Researcher: The target is a DUF2017 domain-containing protein from an Actinomycetes bacterium, with this sequence: MSEPFRRVPEGISIDLPDPLRTWLAEQARAAATDAVQMEHPVHRRLLGPIDPSQDHDDPVTELQRQFGVEGSLGVLIETAHESLLSEVQAEEWIRALQLILAATAARLAITDEETLSRLSEENAEIVTTLQAGISLMIDALDA

The starting minibinder is: MKEYYEELIKELDELKEKLEKKSGDFKDKKKKLFNRMFSPPPIPNDEEDDKLYREILRKLRKYFFEFLRSA

The two are predicted to dock like this:
């Protein structure tokens, strides 16, 4: 029985294949790189203003959100190959996985059911895997 | 951010209720739920907001797969 994320007394254990862990770290680095480019579609998906009728958030909010995005992605990068996460690190993984999913959706131009249904089998599997990972980590933290 | 997340949870629950009843703006509600799934809310800044954030993500996935995933 495979449980990629499991609650244990010390935190959350991770049981993922090493290639998938490396791939997640690569996706986190790519998302972080693309997010700082204001005209990049990833930037809007990750850091677009909280109120979509505005061009941007106020400067303090922008900085806090940018630091938060960079921090969460950084934790996943730094701990991608750990077998055990603290609860705080697992929270950051949830945030990072959601950011990677949003970045992936931006790169694939997923905007509606039609664009989602037209994904190649490979790209649909990526989206499904990220969604499952988020759900499974949430389940582990809430257990 | 706590108030923002609490309002979003209410929004998601309202979207679910209207989607179940297939109210007159059904297509608009489906589109809004889709957009929330792939353009997620800002990540939180403190521990209490973490639990609200996880609740939002759980509801999003539950409602998305219930109402938007086509076979």
């Amino acid at each position: 029985m495979s449980e990629p994320f499991r609650r244990v007394p010390e935190g959350i254990s991770i049981d993922l294949p090493d290639p998938l862990r490396t791939w997640l770290a690569e996706q986190a680095r790519a998302a972080a790189t693309d997010a700082v480019q204001m005209e990049h579609p990833v930037h809007r998906r990750l850091l677009g203003p909280i109120d979509p009728s505005q061009d941007h958030d106020d400067p303090v909010t922008e900085l806090q959100r940018q630091f938060g995005v960079e921090g969460s992605l950084g934790v996943l990068i730094e701990t991608a190959h750990e077998s055990l996460l603290s609860e705080v690190q697992a929270e950051e993984w949830i945030r990072a996985l959601q950011l990677i999913l949003a970045a992936t959706a931006a790169r694939l131009a997923i905007t509606d059911e039609e664009t989602l249904s037209r994904l190649s089998e490979e790209n649909a599997e990526i989206v499904t895997t990220l969604q499952a990972g988020i759900s499974l980590m949430i389940d582990a933290l809430d257990a | 951010m706590k108030e923002y997340y609490e309002e979003l949870i209410k929004e998601l629950d309202e979207l679910k209720e209207k989607l179940e009843k297939k109210s007159g703006d059904f297509k608009d509600k489906k589109k809004k739920l889709f957009n929330r799934m792939f353009s997620p809310p800002p990540i939180p800044n403190d521990e209490e907001d973490d639990k609200l954030y996880r609740e939002i993500l759980r509801k999003l996935r539950k409602y998305f797969f219930e109402f938007l995933r086509s076979a």

Modeller: All structures and outcomes here are computed predictions, with no experimental confirmation.

Researcher: How does binding shift, if at all, with S to L at binder position 39?

Modeller: It shifts downward in the prediction, so serine stays. In the binder's loop, S39 only grazes target R45, whereas L39 makes a backbone hydrogen bond to target Q98. Nearby prolines rearrange their contacts, and binder Y4 and M37 lose target I50 and Q131, respectively. The larger side chain may disturb how the loop sits.

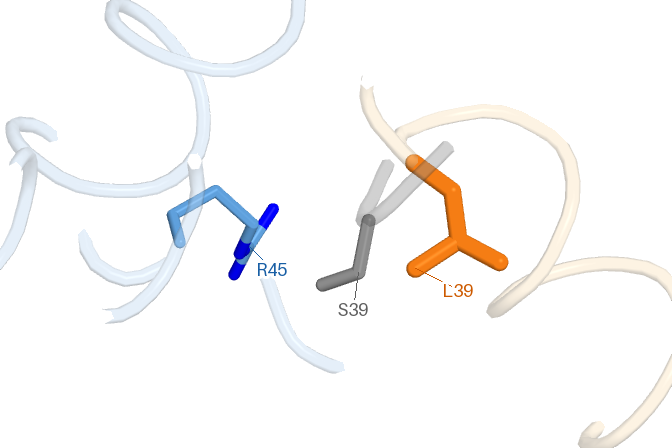
S to L at position 39, with the old side chain gray, the new one orange and target R45 blue. In every panel, a dashed line is a polar contact in that particular model; only those that persist from model to model count as bonds in the text.

Researcher: So if I introduce F to Y at position 38, does binding go down?

Modeller: No, predicted binding holds steady, and the parent sequence keeps F38. Both versions of this helix 2 residue lie against target A105, I110 and V127 and hydrogen-bond through the backbone to target R45. Tyrosine trades target L116 for L101, so this nonpolar patch seems to accept either ring.

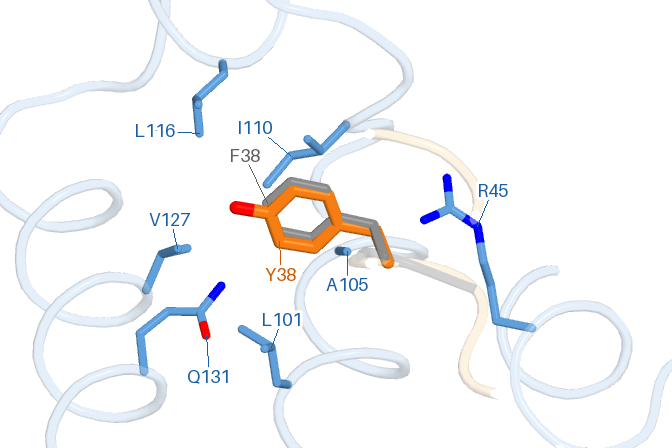
F to Y at position 38, with target residues including R45, A105, I110 and V127.

Researcher: Which direction does affinity move with F to I at position 64?

Modeller: Downward, as modelled, so F64 stays. On helix 3, phenylalanine rests against target L116, while isoleucine meets target Q131 instead. Binder L68 also loses target E113, and binder P44 loses its backbone hydrogen bond to target R95. Isoleucine may be too short to reach L116.

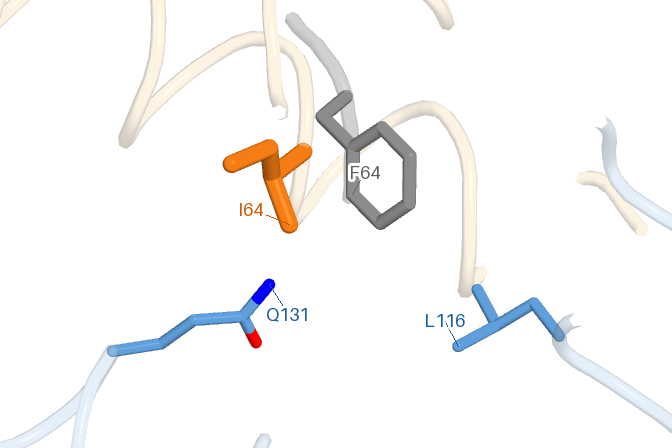
F to I at position 64, with target L116 and Q131.

Researcher: Does F to I at position 34 improve binding?

Modeller: Yes, the predicted gain is large, and I34 enters the parent sequence. On helix 2, phenylalanine covers target I110, T111, D112, E113 and L116. Isoleucine keeps only D112, E113 and L116, but binder K30 and K31 now settle against target E113 and D112, respectively. A compact hydrophobic side chain may let this helix seat better, outweighing some contacts lost in the loop and helix 3.

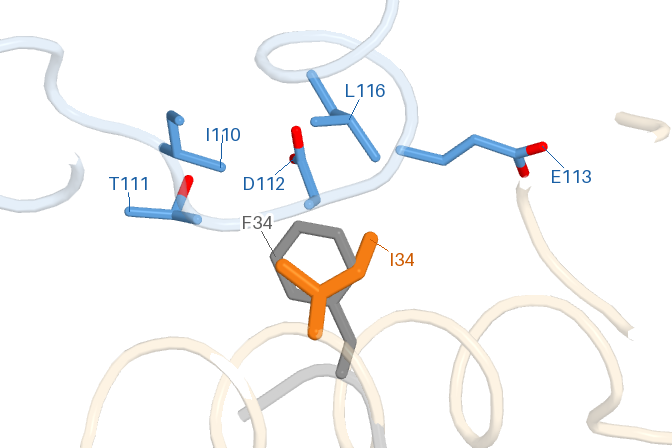
F to I at position 34, with target I110, T111, D112, E113 and L116.

Researcher: Can you tell me how binding shifts with R to K at position 58?

Modeller: It isn't predicted to shift, so R58 remains. This helix 3 arginine forms salt bridges with target D139 and D142. Lysine keeps the D142 bridge and the packing against target I138, which appears to be enough.

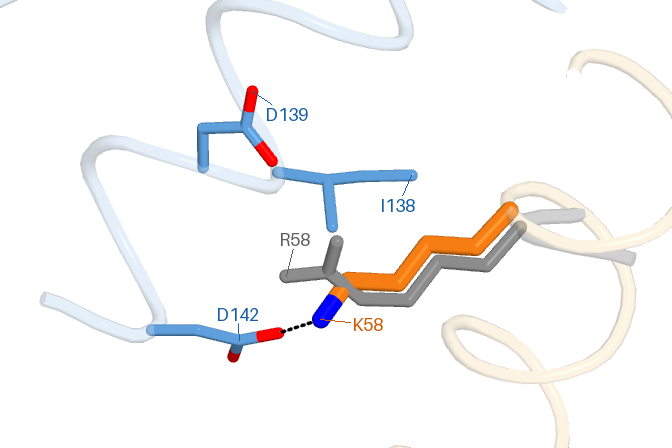
R to K at position 58, with target I138, D139 and D142.

Researcher: If I introduce Y to K at position 4, does binding go down?

Modeller: Yes, predicted binding drops, and Y4 stays. The helix 1 tyrosine leans on target I50, which lysine hardly reaches. A broad ring probably covers that hydrophobic side chain better than a flexible, charged one does.

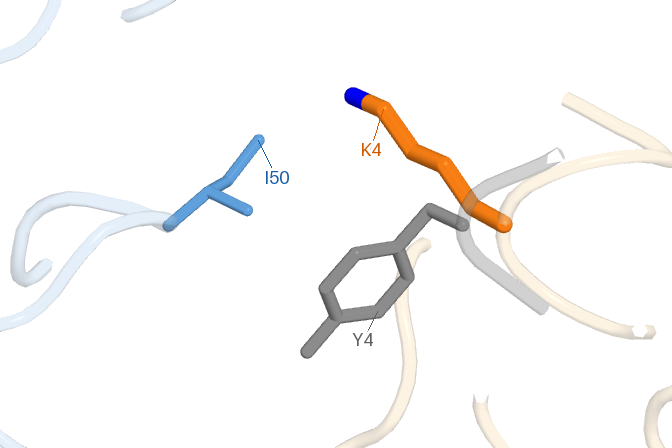
Y to K at position 4, with target I50.

Researcher: Which way does affinity move with N to Y at position 45?

Modeller: Downward in the prediction, so the edit is dropped. The loop asparagine only brushes target Q64, while tyrosine packs against it. Binder D50 gains packing with target E91, and binder M1 loses target I50. These changes don't clearly explain the decline.

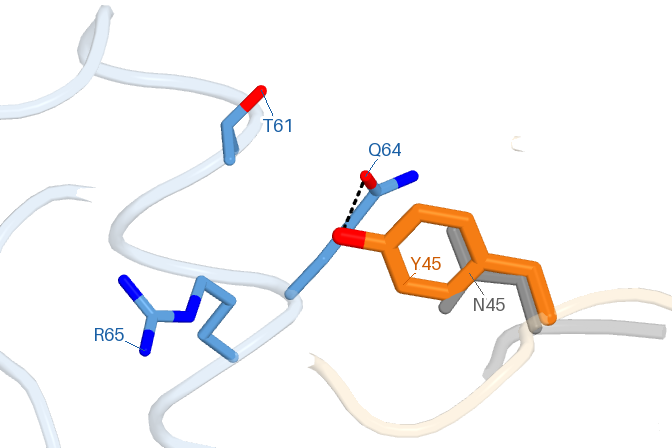
N to Y at position 45, with target T61, Q64 and R65.

Researcher: Does R to V at position 61 improve binding?

Modeller: Yes, computed binding improves, and V61 joins I34 in the parent sequence. On helix 3, arginine contacts target Q131 and hydrogen-bonds to target S135, while valine keeps only Q131. Binder L57 moves from target I138 to I134, and binder I43 regains target G68. The smaller side chain may help its neighbours settle, despite the lost hydrogen bond.

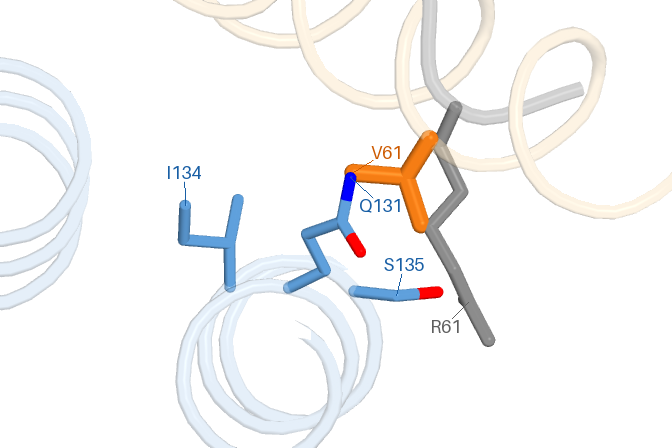
R to V at position 61, with target Q131, I134 and S135.

Researcher: How does binding shift, if at all, with F to H at position 65?

Modeller: The prediction shows no real shift, and F65 stays. Phenylalanine on helix 3 touches target Q131, whereas histidine finds no consistent partner, suggesting that this contact contributes little.

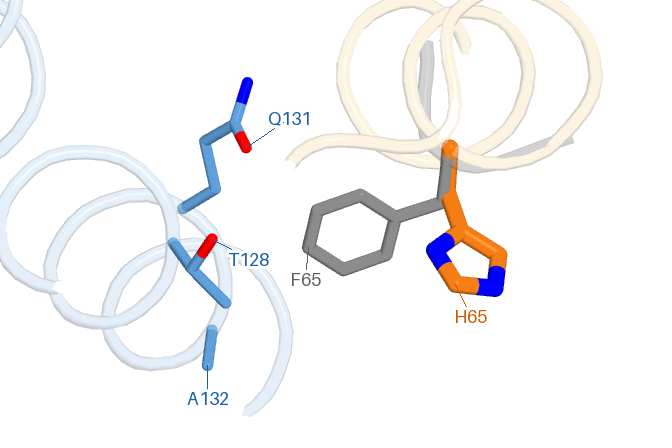
F to H at position 65, with target T128, Q131 and A132.

Researcher: So if I introduce M to S at position 37, does binding fall?

Modeller: No, it is expected to hold steady, and M37 is retained. This helix 2 position hydrogen-bonds to target Q98 through its backbone. Serine does the same, which probably explains the tolerance.

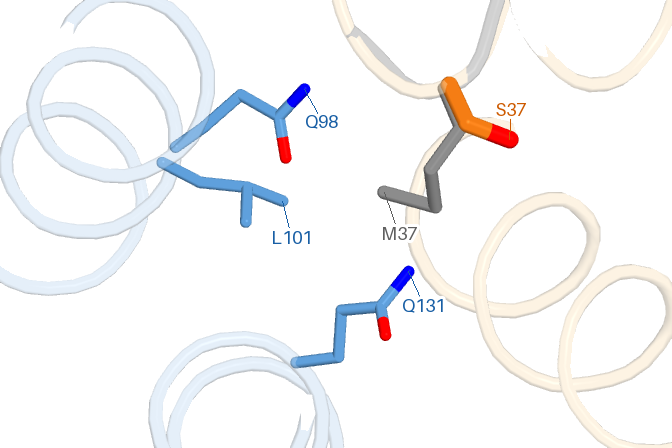
M to S at position 37, with target Q98, L101 and Q131.

Researcher: Where does affinity move with F to Y at position 64?

Modeller: Nowhere; modelled affinity stays put, and so does F64. Both rings contact target L116 and Q131. Together with the isoleucine trial, this suggests that the reach of an aromatic ring matters here, while the added hydroxyl makes little difference.

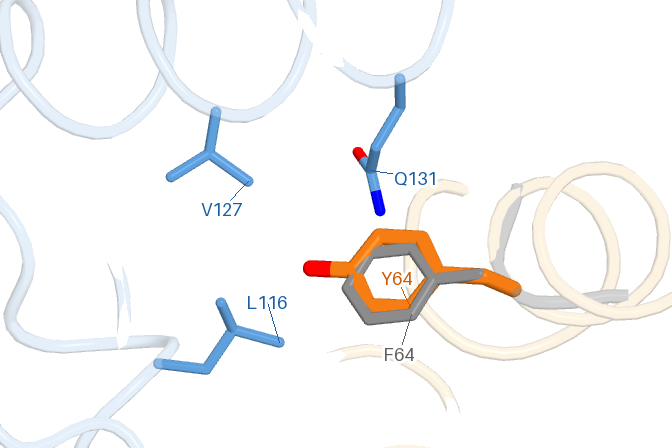
F to Y at position 64, with target L116, V127 and Q131.

Researcher: Does K to Y at position 30 improve binding?

Modeller: No, it makes predicted binding far worse, so K30 stays. The helix 2 lysine both lies against target E113 and forms a salt bridge with it. Tyrosine keeps the packing but cannot pair with the charge, and binder K31 loses target D112. The positive charge looks important beside this acidic stretch.

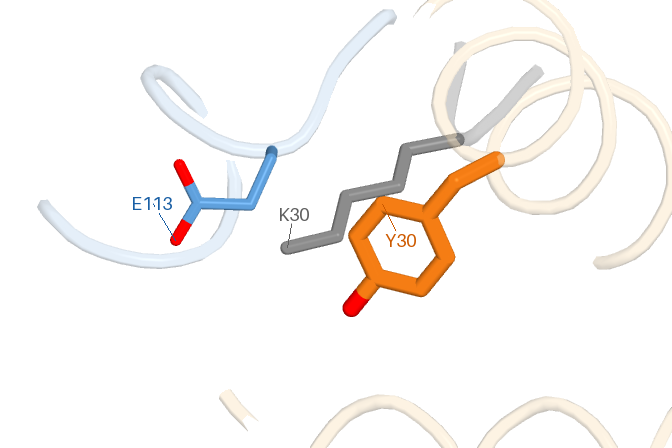
K to Y at position 30, with target E113.

Researcher: Can you tell me how binding shifts with I to E at position 34?

Modeller: It shifts sharply downward in the prediction, and I34 is kept. Isoleucine nestles against target D112, E113 and L116. With glutamate, the binder cannot be placed reliably, so its contacts are uncertain. Repulsion from the acidic D112 and E113, along with lost hydrophobic packing, is a plausible cause.

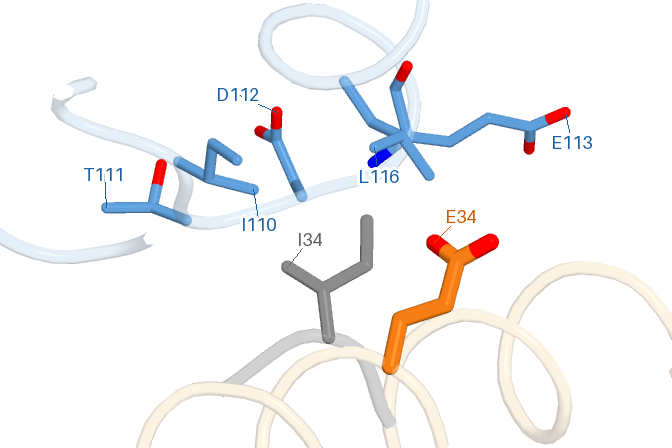
I to E at position 34, with target residues including D112, E113 and L116.

Researcher: If I introduce L to T at position 68, does binding go down?

Modeller: No, computed binding holds steady, and L68 remains. This helix 3 leucine only skims target E113 and L116, and threonine skims just L116, so there seems little to lose.

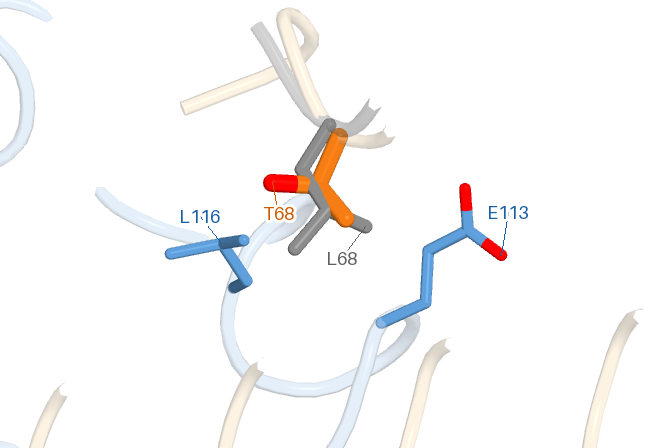
L to T at position 68, with target E113 and L116.

Researcher: Which direction does affinity move with F to Q at position 38?

Modeller: Steeply downward, as predicted by the model, so F38 stays. Its ring sits among target L101, A105, I110 and V127. Glutamine gives up that packing and hydrogen-bonds to target R45 and the backbone of target I110. Since tyrosine is tolerated, the likely lesson is that polar bonds cannot replace a ring covering this hydrophobic patch.

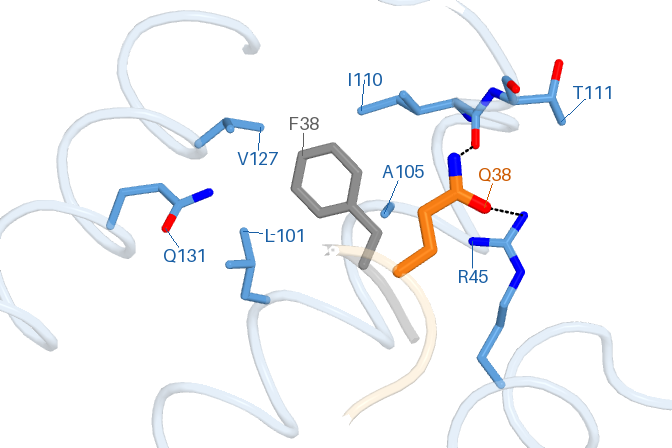
F to Q at position 38, with target residues including R45, L101, A105, I110 and V127.

Researcher: Does N to T at position 45 improve binding?

Modeller: No, it's predicted to be roughly neutral, and N45 stays. Neither residue holds a lasting target contact from this loop position. A small polar side chain may simply be easier to accommodate here than the bulky tyrosine.

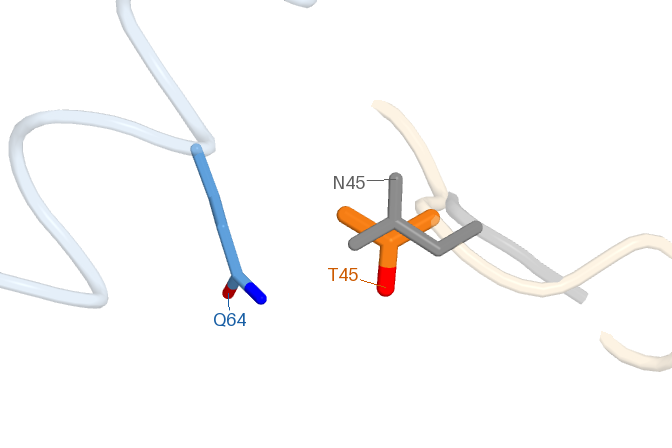
N to T at position 45, with target Q64.

Researcher: How does binding shift, if at all, with L to N at position 15?

Modeller: Predicted binding shifts far downward, so L15 is kept. Neither version of this helix 1 residue has a stable target contact. Yet binder M37 loses its hydrogen bond to target Q98 and binder F64 loses target L116, while other contacts form. Leucine may support the binder's own hydrophobic core, which a polar asparagine would unsettle.

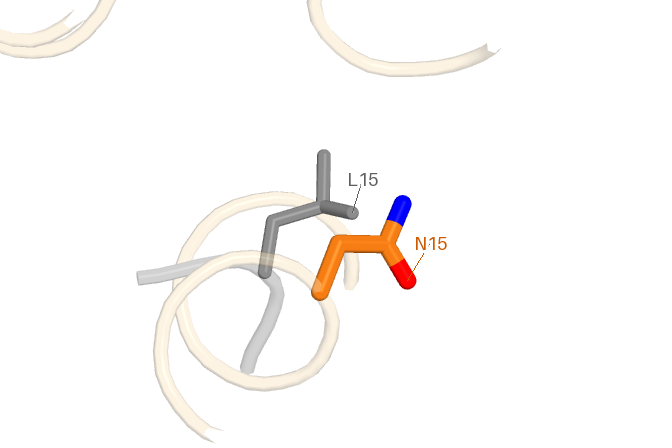
L to N at position 15, with no target residue near enough to draw.

Researcher: So if I introduce P to N at position 42, does binding go down?

Modeller: Yes, it drops in the prediction, and P42 stays. Both loop residues touch target I50, but with asparagine, binder I43 loses target G68 while binder P44 gains a backbone hydrogen bond to target R95. Proline's rigidity may hold the loop in a more favorable shape.

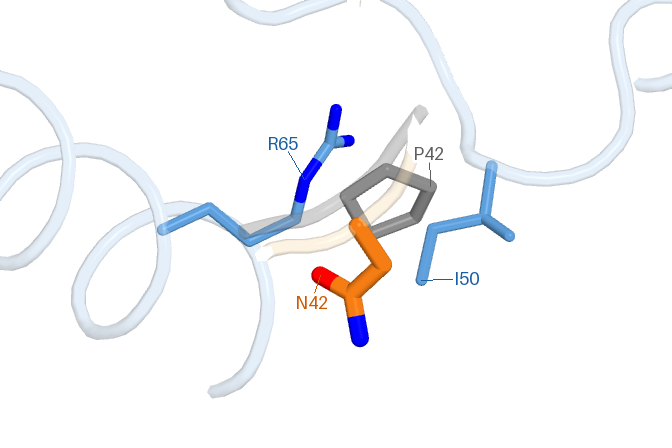
P to N at position 42, with target I50 and R65.

Researcher: Which design comes out best overall?

Modeller: The one carrying F to I at position 34 and R to V at position 61. It is predicted to bind far better than the start, with a confidently modelled interface. Its sequence is: MKEYYEELIKELDELKEKLEKKSGDFKDKKKKLINRMFSPPPIPNDEEDDKLYREILRKLVKYFFEFLRSA

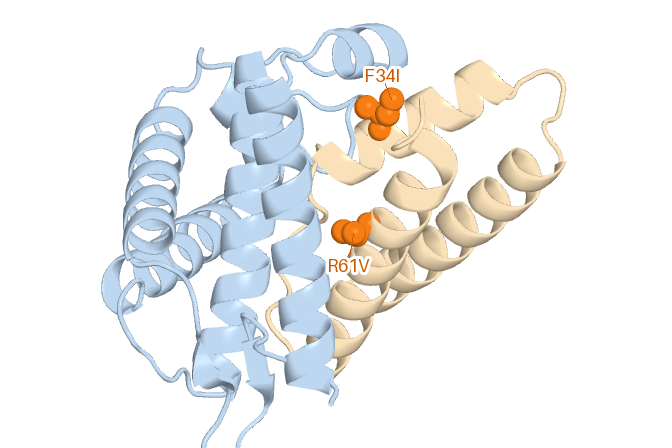
The final complex, with the target pale blue, the binder pale orange and the changed side chains, I34 and V61, as orange spheres.

Researcher: What does this target want from a binder?

Modeller: On binder helix 2, the predictions favor an aromatic ring at 38 for the target's hydrophobic patch, a compact hydrophobic residue at 34 beside target L116, and a positive charge at 30 for target E113. On helix 3, they favor valine over arginine at 61 and an aromatic ring at 64, while either arginine or lysine serves at 58, facing target D142. Binder R54 also forms salt bridges with target E91 and D142, and binder I43 and D50 meet target R95, though no trial tests those positions.

Elsewhere in the binder, the predictions favor tyrosine at 4 and proline at 42 against target I50, and leucine at 15, probably for the fold. Positions 37, 65 and 68 tolerate the edits tried. The predictions argue against an acid at 34, a polar replacement for the ring at 38 or the leucine at 15, loss of the charge at 30, and added bulk at loop positions 39 and 45.